An isoleucine stands out in a loop of DNA polymerase subunit beta from the Bacillus cereus group, a hydrophobic side chain set between a proline and a histidine. This loop and the nearby helices, rich in charged residues, form the target site for an antibody Fv. Every structure and binding effect here is a computational prediction, and none was measured experimentally.

Target sequence: MKGISHWLQSSLIKIQSALKANDELKASYIVQTSTWTLLEGIWAINNKPVPPAGSVLKYIQTLPNKPIHLDALLNKLFLDDTKDRIKAAIELIEWVLHK

Starting antibody: VH: DVQLQESGPSLVKPSQTLSLTCSVTGDSKRIPYASWIRKFPGNRLEYMGYVFSSFWDIYNPSLKSRISITRDTSKNQYYLDLNSVTTEDTATYYCANTDGDYWGQGTLVTVSA VL: DIVLTQSPATLSVTPGNSVSLSCRASQSINNNVHWYQQKSHESPRLLIKFANNLDSGIPSRFSGSGSGTDFTLSINSVETEDFGMYFCQQGKGYPATFGGGTKLEIK

Numbering runs sequentially along each chain, not by an antibody scheme. Antibody residues are marked heavy or light, and all others belong to the target.

## Design 1: light 32

What happens to the starting antibody with light N32F, in CDR-L1?

Prediction: The modelled interface deteriorates sharply, and the starting design stays. The asparagine hydrogen-bonds to the backbone of target I68, which a phenylalanine side chain cannot do. The variant cannot be placed reliably on the target, so blaming the lost bond or the added bulk remains an inference.

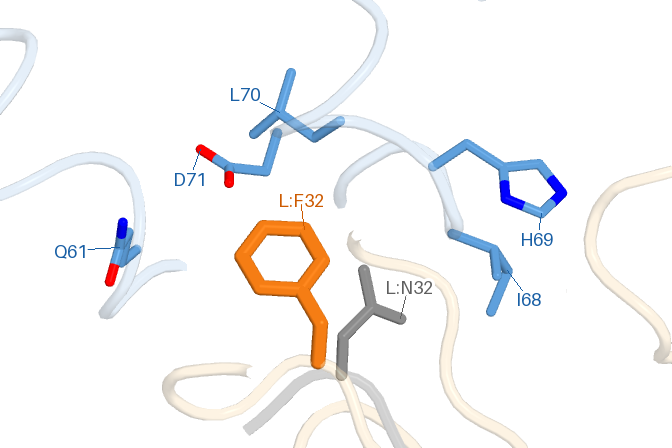
Light N32F near target Q61 and I68 to D71, with the old side chain gray, the new one orange and target residues blue. The close-ups each come from a single predicted structure, whose polar contacts are dashed; the text goes by what most predictions agree on, which may be fewer bonds.

## Design 2: heavy 32 and 58

What do heavy P32L in CDR-H1 and heavy I58T in CDR-H2 do together?

Prediction: The pair scores above the start and is carried forward. Proline rests against target H98, while leucine reaches both W95 and H98. Threonine grazes E91, where isoleucine had no lasting contact. Elsewhere, light N32 gains a hydrogen bond to D71, light K92 loses its salt bridge there, and heavy D99 loses its bond to W95. Covering two aromatic rings with leucine plausibly helps, but neither replacement is tested alone.

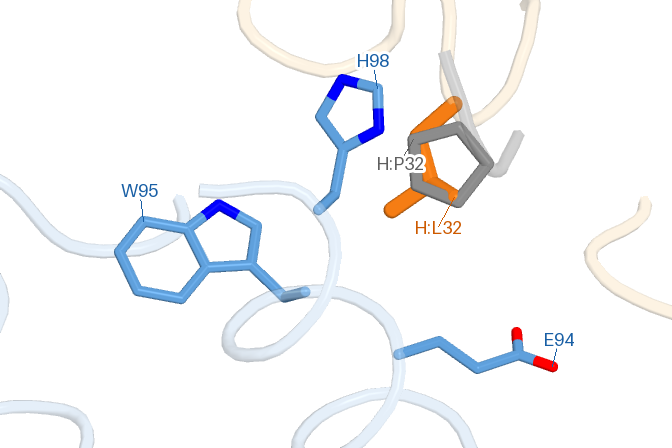
Heavy P32L beside target E94, W95 and H98.

## Design 3: light 91

How does the calculation treat light G91S, in CDR-L3?

Prediction: It is favored, and joins the best design so far. Glycine only brushes target I68 and H69. Serine sits against both and hydrogen-bonds to the I68 backbone, while light N32 gives up its own bond to that backbone. The salt bridge from light K92 to D71 also returns. A small hydroxyl group seems well suited to reaching the loop's main chain without crowding it.

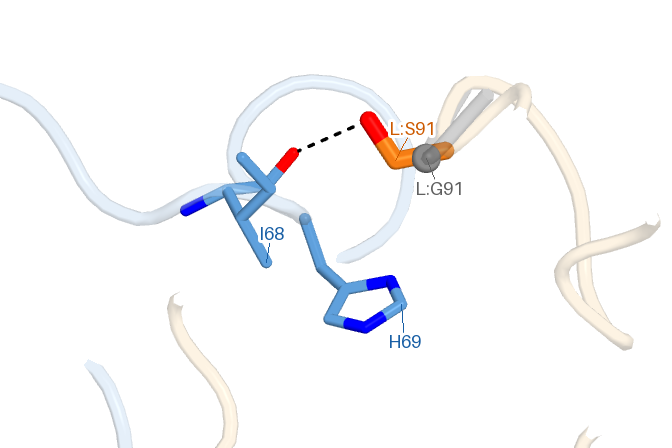
Light G91S beside target I68 and H69.

## Design 4: an amide at light 91

What if that serine becomes asparagine, light S91N?

Prediction: This scores below the best design so far, so serine stays. Asparagine still touches target I68 and H69, but its hydrogen bond goes to H69 instead of the I68 backbone. Light N32 and light K92 also lose contacts with D71. Polarity alone appears insufficient, since the length of the side chain affects which partner it finds.

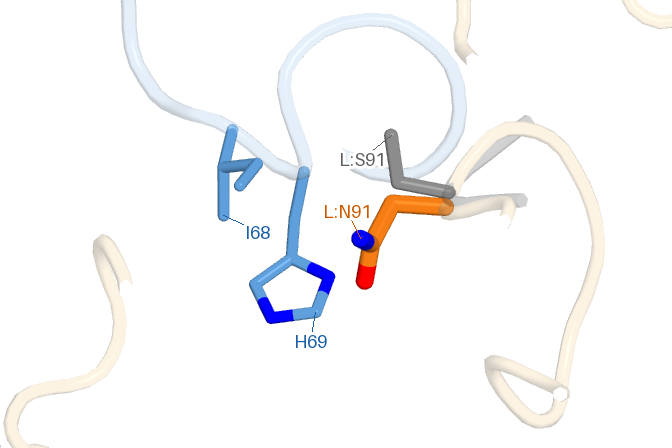
Light S91N with target I68 and H69.

## Design 5: light 92

Does removing a charge from CDR-L3 with light K92M matter?

Prediction: The replacement is predicted to be neutral, and lysine is retained. Its salt bridge with target D71 gives way to methionine lying against the same residue. Contact from a long side chain may compensate for the lost charge pair.

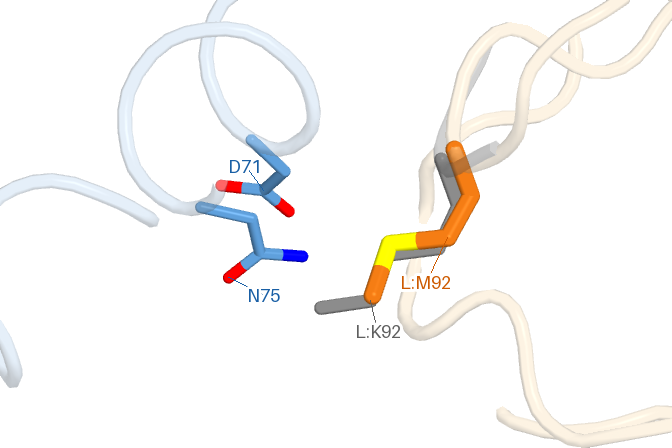
Light K92M near target D71 and N75.

## Design 6: heavy 99

What comes of lengthening an acid in CDR-H3 with heavy D99E?

Prediction: The design scores about level with the best design so far, which keeps its aspartate. That side chain hydrogen-bonds to the target I68 backbone, whereas glutamate only skims K66, P67, I68 and W95. The contacts do not explain why losing the bond costs so little.

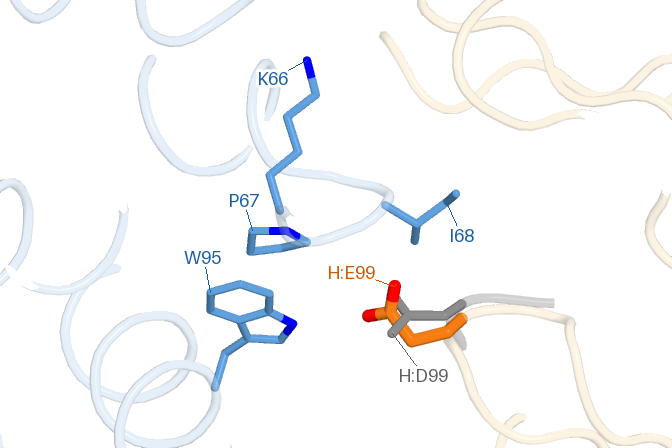
Heavy D99E among target K66, P67, I68 and W95.

## Design 7: heavy 50, light 30 and 50

How do three aromatic replacements fare: heavy Y50F, light N30Y and light F50Y?

Prediction: They are strongly disfavored by the calculation and are dropped. Beforehand, heavy Y50 in CDR-H2 hydrogen-bonds to target E91, light N30 in CDR-L1 grazes D71, and light F50 in CDR-L2 lies against K66 and I68. No dependable arrangement emerges afterward. Removing the hydroxyl that faces E91 is one possible cause, but either new tyrosine could contribute.

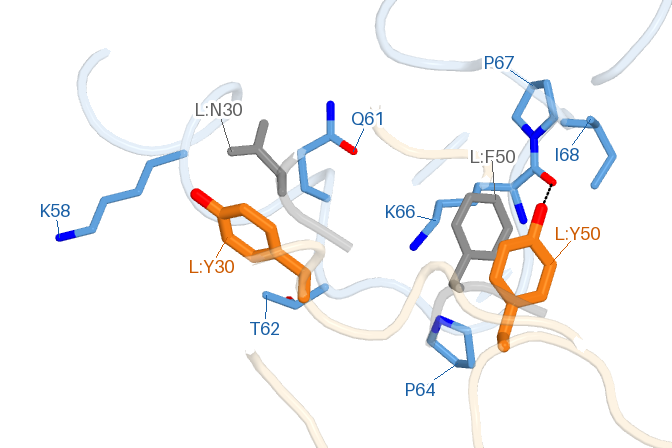
Light F50Y and light N30Y with target residues including Q61, P64, K66 and I68.

## Design 8: heavy 33 and light 91

Suppose heavy Y33K, in CDR-H1, accompanies the reversion light S91G. What follows?

Prediction: The combination is predicted to be highly damaging and is not kept. Tyrosine touches target E91 and hydrogen-bonds to E94; lysine forms a salt bridge with E91 but lacks the E94 bond. Glycine surrenders serine's bond to the I68 backbone. Design 3 suggests that the reversion accounts for some of the loss, leaving the lysine's share uncertain.

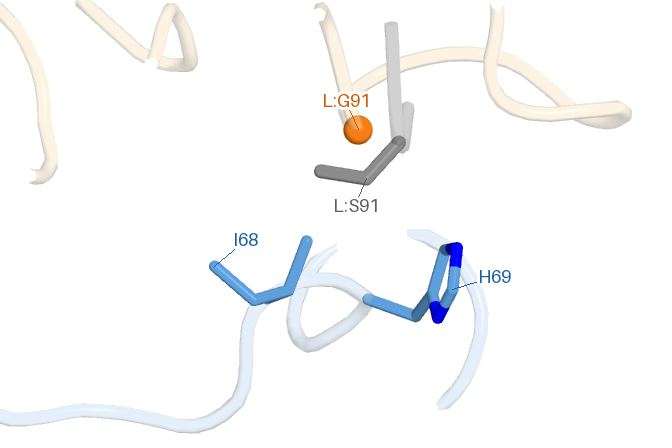
Light S91G beside target I68 and H69.

## Design 9: heavy 50 and 53, light 53

What about heavy Y50N and heavy S53R in CDR-H2, with light N53L in CDR-L2?

Prediction: The modelled interface deteriorates, and none is adopted. The shorter asparagine loses tyrosine's packing and hydrogen bond with target E91. Arginine finds no steady partner, where serine brushed E94, although leucine makes fuller contact with P64. Withdrawal from E91 is a likely cost, but it is not isolated.

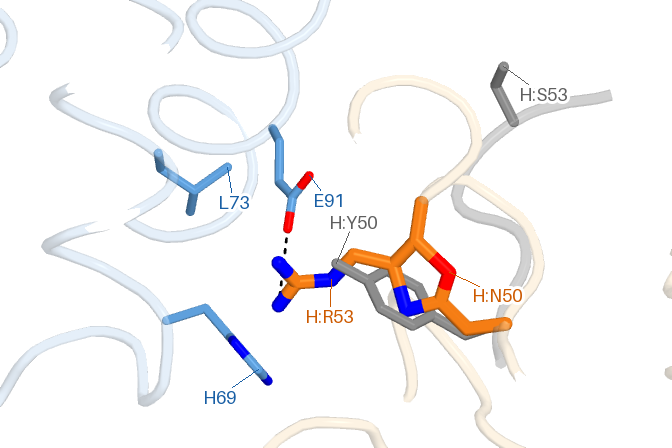
Heavy S53R and heavy Y50N with target H69, L73 and E91, the old binder superimposed on the new pose.

## Design 10: heavy 52, 53 and 98

How does heavy S53R fare alongside heavy F52L in CDR-H2 and heavy T98Y in CDR-H3?

Prediction: The set is predicted to be beneficial, and all three enter the best design so far. Threonine hardly reaches target I68 and H69, but tyrosine contacts P67, I68, H69, E91 and W95 and hydrogen-bonds to E91. Its ring thus spans loop and helix. Leucine keeps only E91 from phenylalanine's contacts with K87, I90 and E91.

Arginine now lies against E94 and bonds to it through the backbone, while neighboring heavy S54 gains hydrogen bonds to E94 as well. The tyrosine is an appealing explanation for the gain, but the credit belongs to the set.

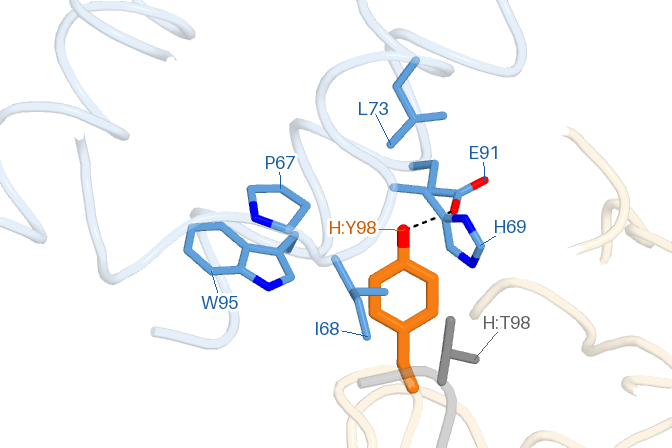
Heavy T98Y among target P67, I68, H69, L73, E91 and W95.

## Design 11: heavy 30

What does exchanging basic residues in CDR-H1, heavy R30K, change?

Prediction: It is predicted to be tolerated without gain, so arginine remains. Both residues make a backbone hydrogen bond to target H98, which probably explains why the side chain matters little.

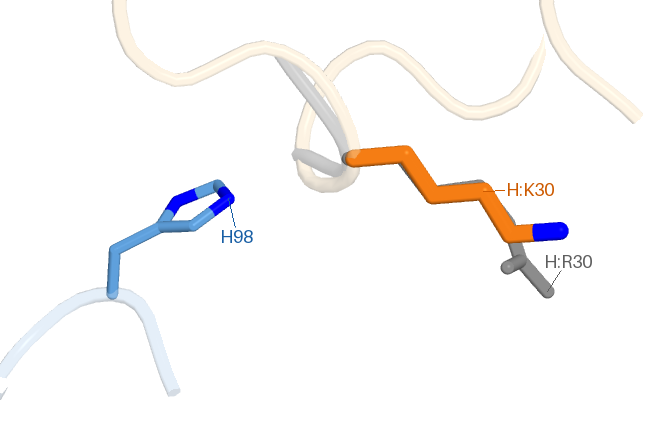
Heavy R30K next to target H98.

## Design 12: heavy 50 and 56

Where do heavy Y50K and heavy W56Y, both in CDR-H2, leave the design?

Prediction: It scores far below the best design so far and is set aside. Lysine makes a salt bridge with target E91 in place of tyrosine's packing and hydrogen bond. The new heavy Y56 touches L19, K87 and I90, where tryptophan touched K87. Meanwhile, heavy D99 loses its bonds to W95 and the I68 backbone, and light N31 its bond to the Q61 backbone. Contacts that look attractive locally may come at the expense of the wider fit.

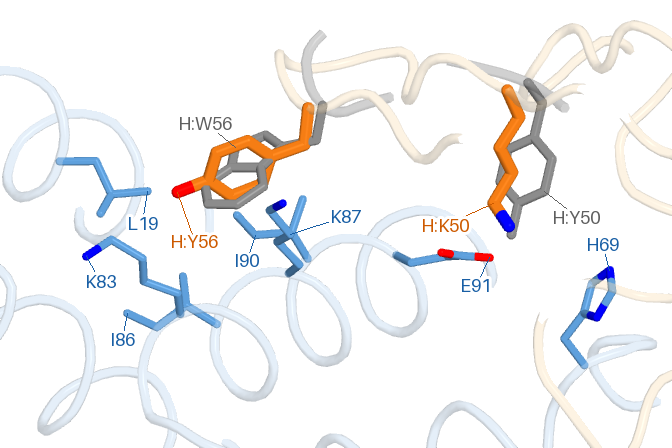
Heavy W56Y and heavy Y50K with target residues including L19, K87, I90 and E91.

## Design 13: heavy 30 and 100, light 92

What results from combining heavy R30K, heavy G100Y in CDR-H3 and light K92N?

Prediction: The trio is predicted to be strongly deleterious and is discarded. Heavy K30 preserves the backbone bond to target H98. Tyrosine reaches I68 where glycine had no stable contact, but heavy Y98 loses its contact with I68. Asparagine merely brushes D71 and A72, without lysine's salt bridge. As heavy R30K is neutral alone, suspicion falls on competition between the tyrosines, the shorter side chain at light 92, or both.

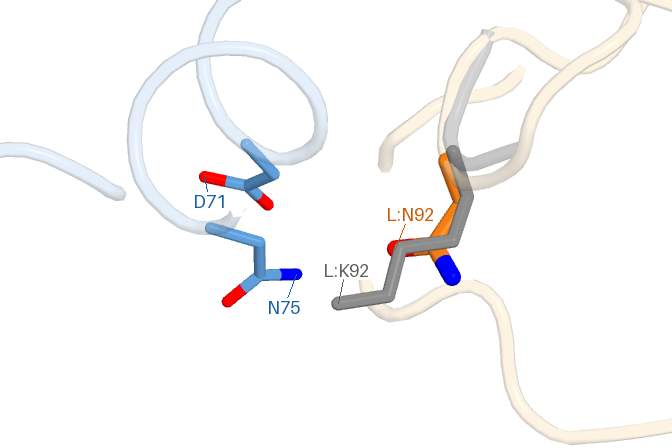
Light K92N near target D71 and N75.

## Design 14: heavy 56

What is the effect of heavy W56L by itself?

Prediction: The calculation disfavors it, and tryptophan stays. Both side chains rest against target K87, but with leucine, heavy D99 loses its bond to the I68 backbone and light Y94 its contact with H69. The large ring may help position the antibody, though the local contacts do not show how.

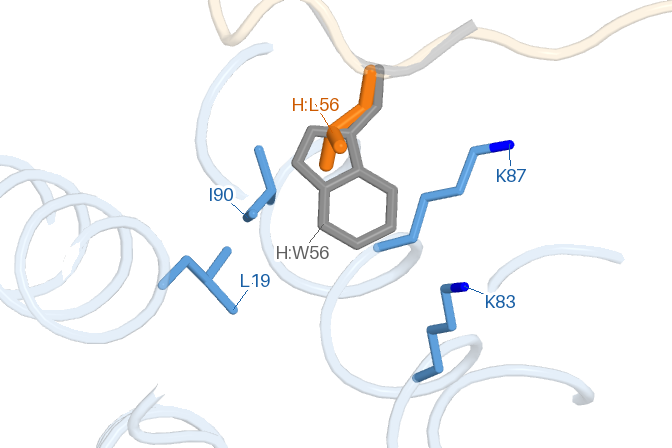
Heavy W56L with target L19, K83, K87 and I90.

## Design 15: heavy 50 and light 50

How does the interface respond to heavy Y50A with light F50D?

Prediction: The modelled interface deteriorates severely, and both replacements are left behind. The original rings cover target E91 on the helix and K66 and I68 on the loop. Without them, the calculation finds no trustworthy placement. Aspartate might in principle pair with K66, but it is a poor partner for hydrophobic I68. The effects of the two replacements cannot be separated.

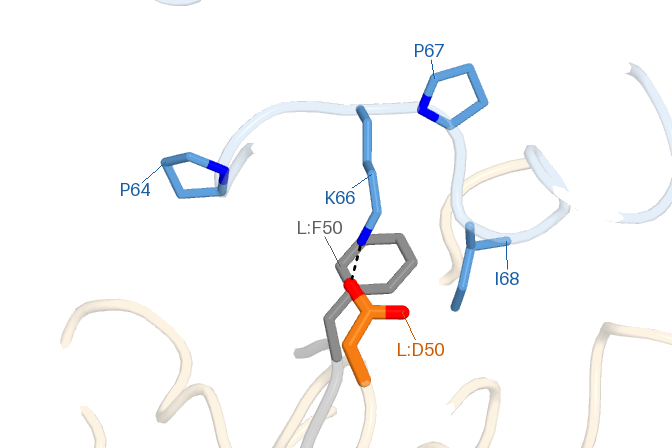
Light F50D near target P64, K66, P67 and I68.

## Design 16: light 94

And what of light Y94L, in CDR-L3?

Prediction: Leucine scores below tyrosine, which is retained. It keeps the contacts with target A72 and K76 but no longer reaches H69. Heavy Y33 and heavy Y50 pick up contacts with H69, while CDR-H1 loses hydrogen bonds to E94 and H98. The ring's reach may therefore help seat both chains.

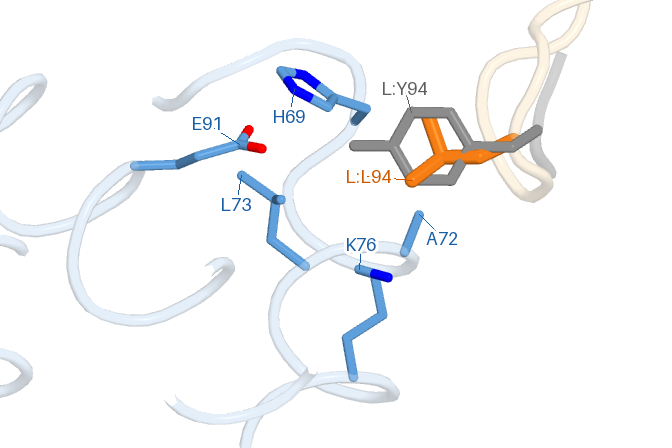
Light Y94L among target H69, A72, L73, K76 and E91.

## Design 17: light 53, 89 and 91

What happens when light N53Y in CDR-L2 joins light Q89V and light S91L in CDR-L3?

Prediction: Together they are predicted to be very damaging, and none is kept. Tyrosine maintains contact with target P64 and adds a bond to the T62 backbone, while valine loses glutamine's faint touch on I68. Leucine contacts I68 and H69 but cannot supply serine's hydrogen bond. Heavy R53 and heavy S54 also lose their bonds to E94. The result fits a preference for serine at light 91 without isolating it.

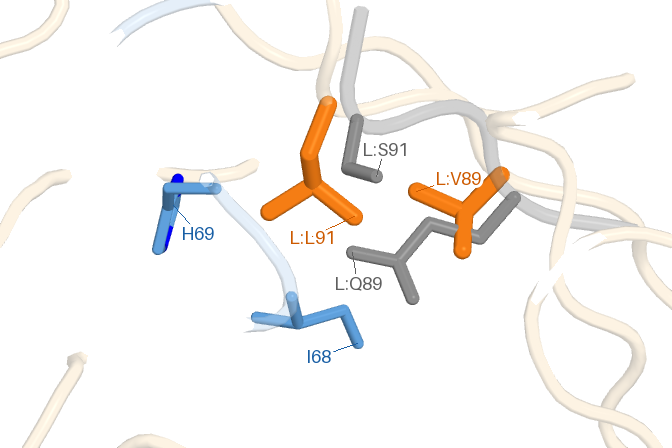
Light S91L and light Q89V beside target I68 and H69.

## What the target asks of a binder

The best design overall carries heavy P32L, F52L, S53R, I58T and T98Y, together with light G91S. It scores far above the start, and its interface is predicted with confidence.

Final antibody: VH: DVQLQESGPSLVKPSQTLSLTCSVTGDSKRILYASWIRKFPGNRLEYMGYVLRSFWDTYNPSLKSRISITRDTSKNQYYLDLNSVTTEDTATYYCANYDGDYWGQGTLVTVSA VL: DIVLTQSPATLSVTPGNSVSLSCRASQSINNNVHWYQQKSHESPRLLIKFANNLDSGIPSRFSGSGSGTDFTLSINSVETEDFGMYFCQQSKGYPATFGGGTKLEIK

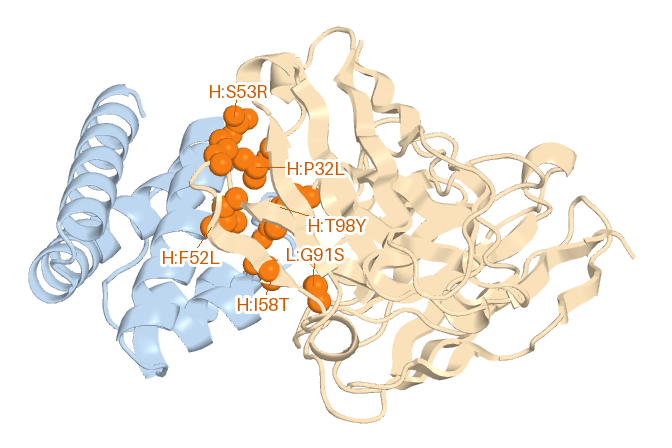
The whole final complex, with the target pale blue, the binder pale orange and side chains that differ from the start as orange spheres.

At the target loop, the predictions favor aromatic cover combined with short hydrogen-bonding side chains. Light F50 and light H34 lie against I68, light Y94 reaches H69, and light S91 and heavy D99 bond to the I68 backbone. That serine is the only gain traced to a single replacement. Nearby, D71 is met by light N32 and by a long side chain at light 92, where lysine and methionine score alike.

Along the helix, the favored design offers E91 two tyrosines, heavy Y50 and heavy Y98, the latter also reaching the loop. It gives E94 hydrogen bonds from heavy Y33, heavy S54 and the backbone of heavy R53, covers W95 and H98 with heavy L32, and sets heavy W56 against K87.

The predictions argue against phenylalanine at light 32, asparagine at light 91, and leucine in place of the rings at heavy 56 or light 94. Every design that replaces heavy Y50 also scores lower, though always with other replacements present. Both designs that trade a tyrosine for a lysine salt bridge to E91 fall far behind, so matching the target's charges appears to be no substitute for preserving the surrounding packing and hydrogen bonds.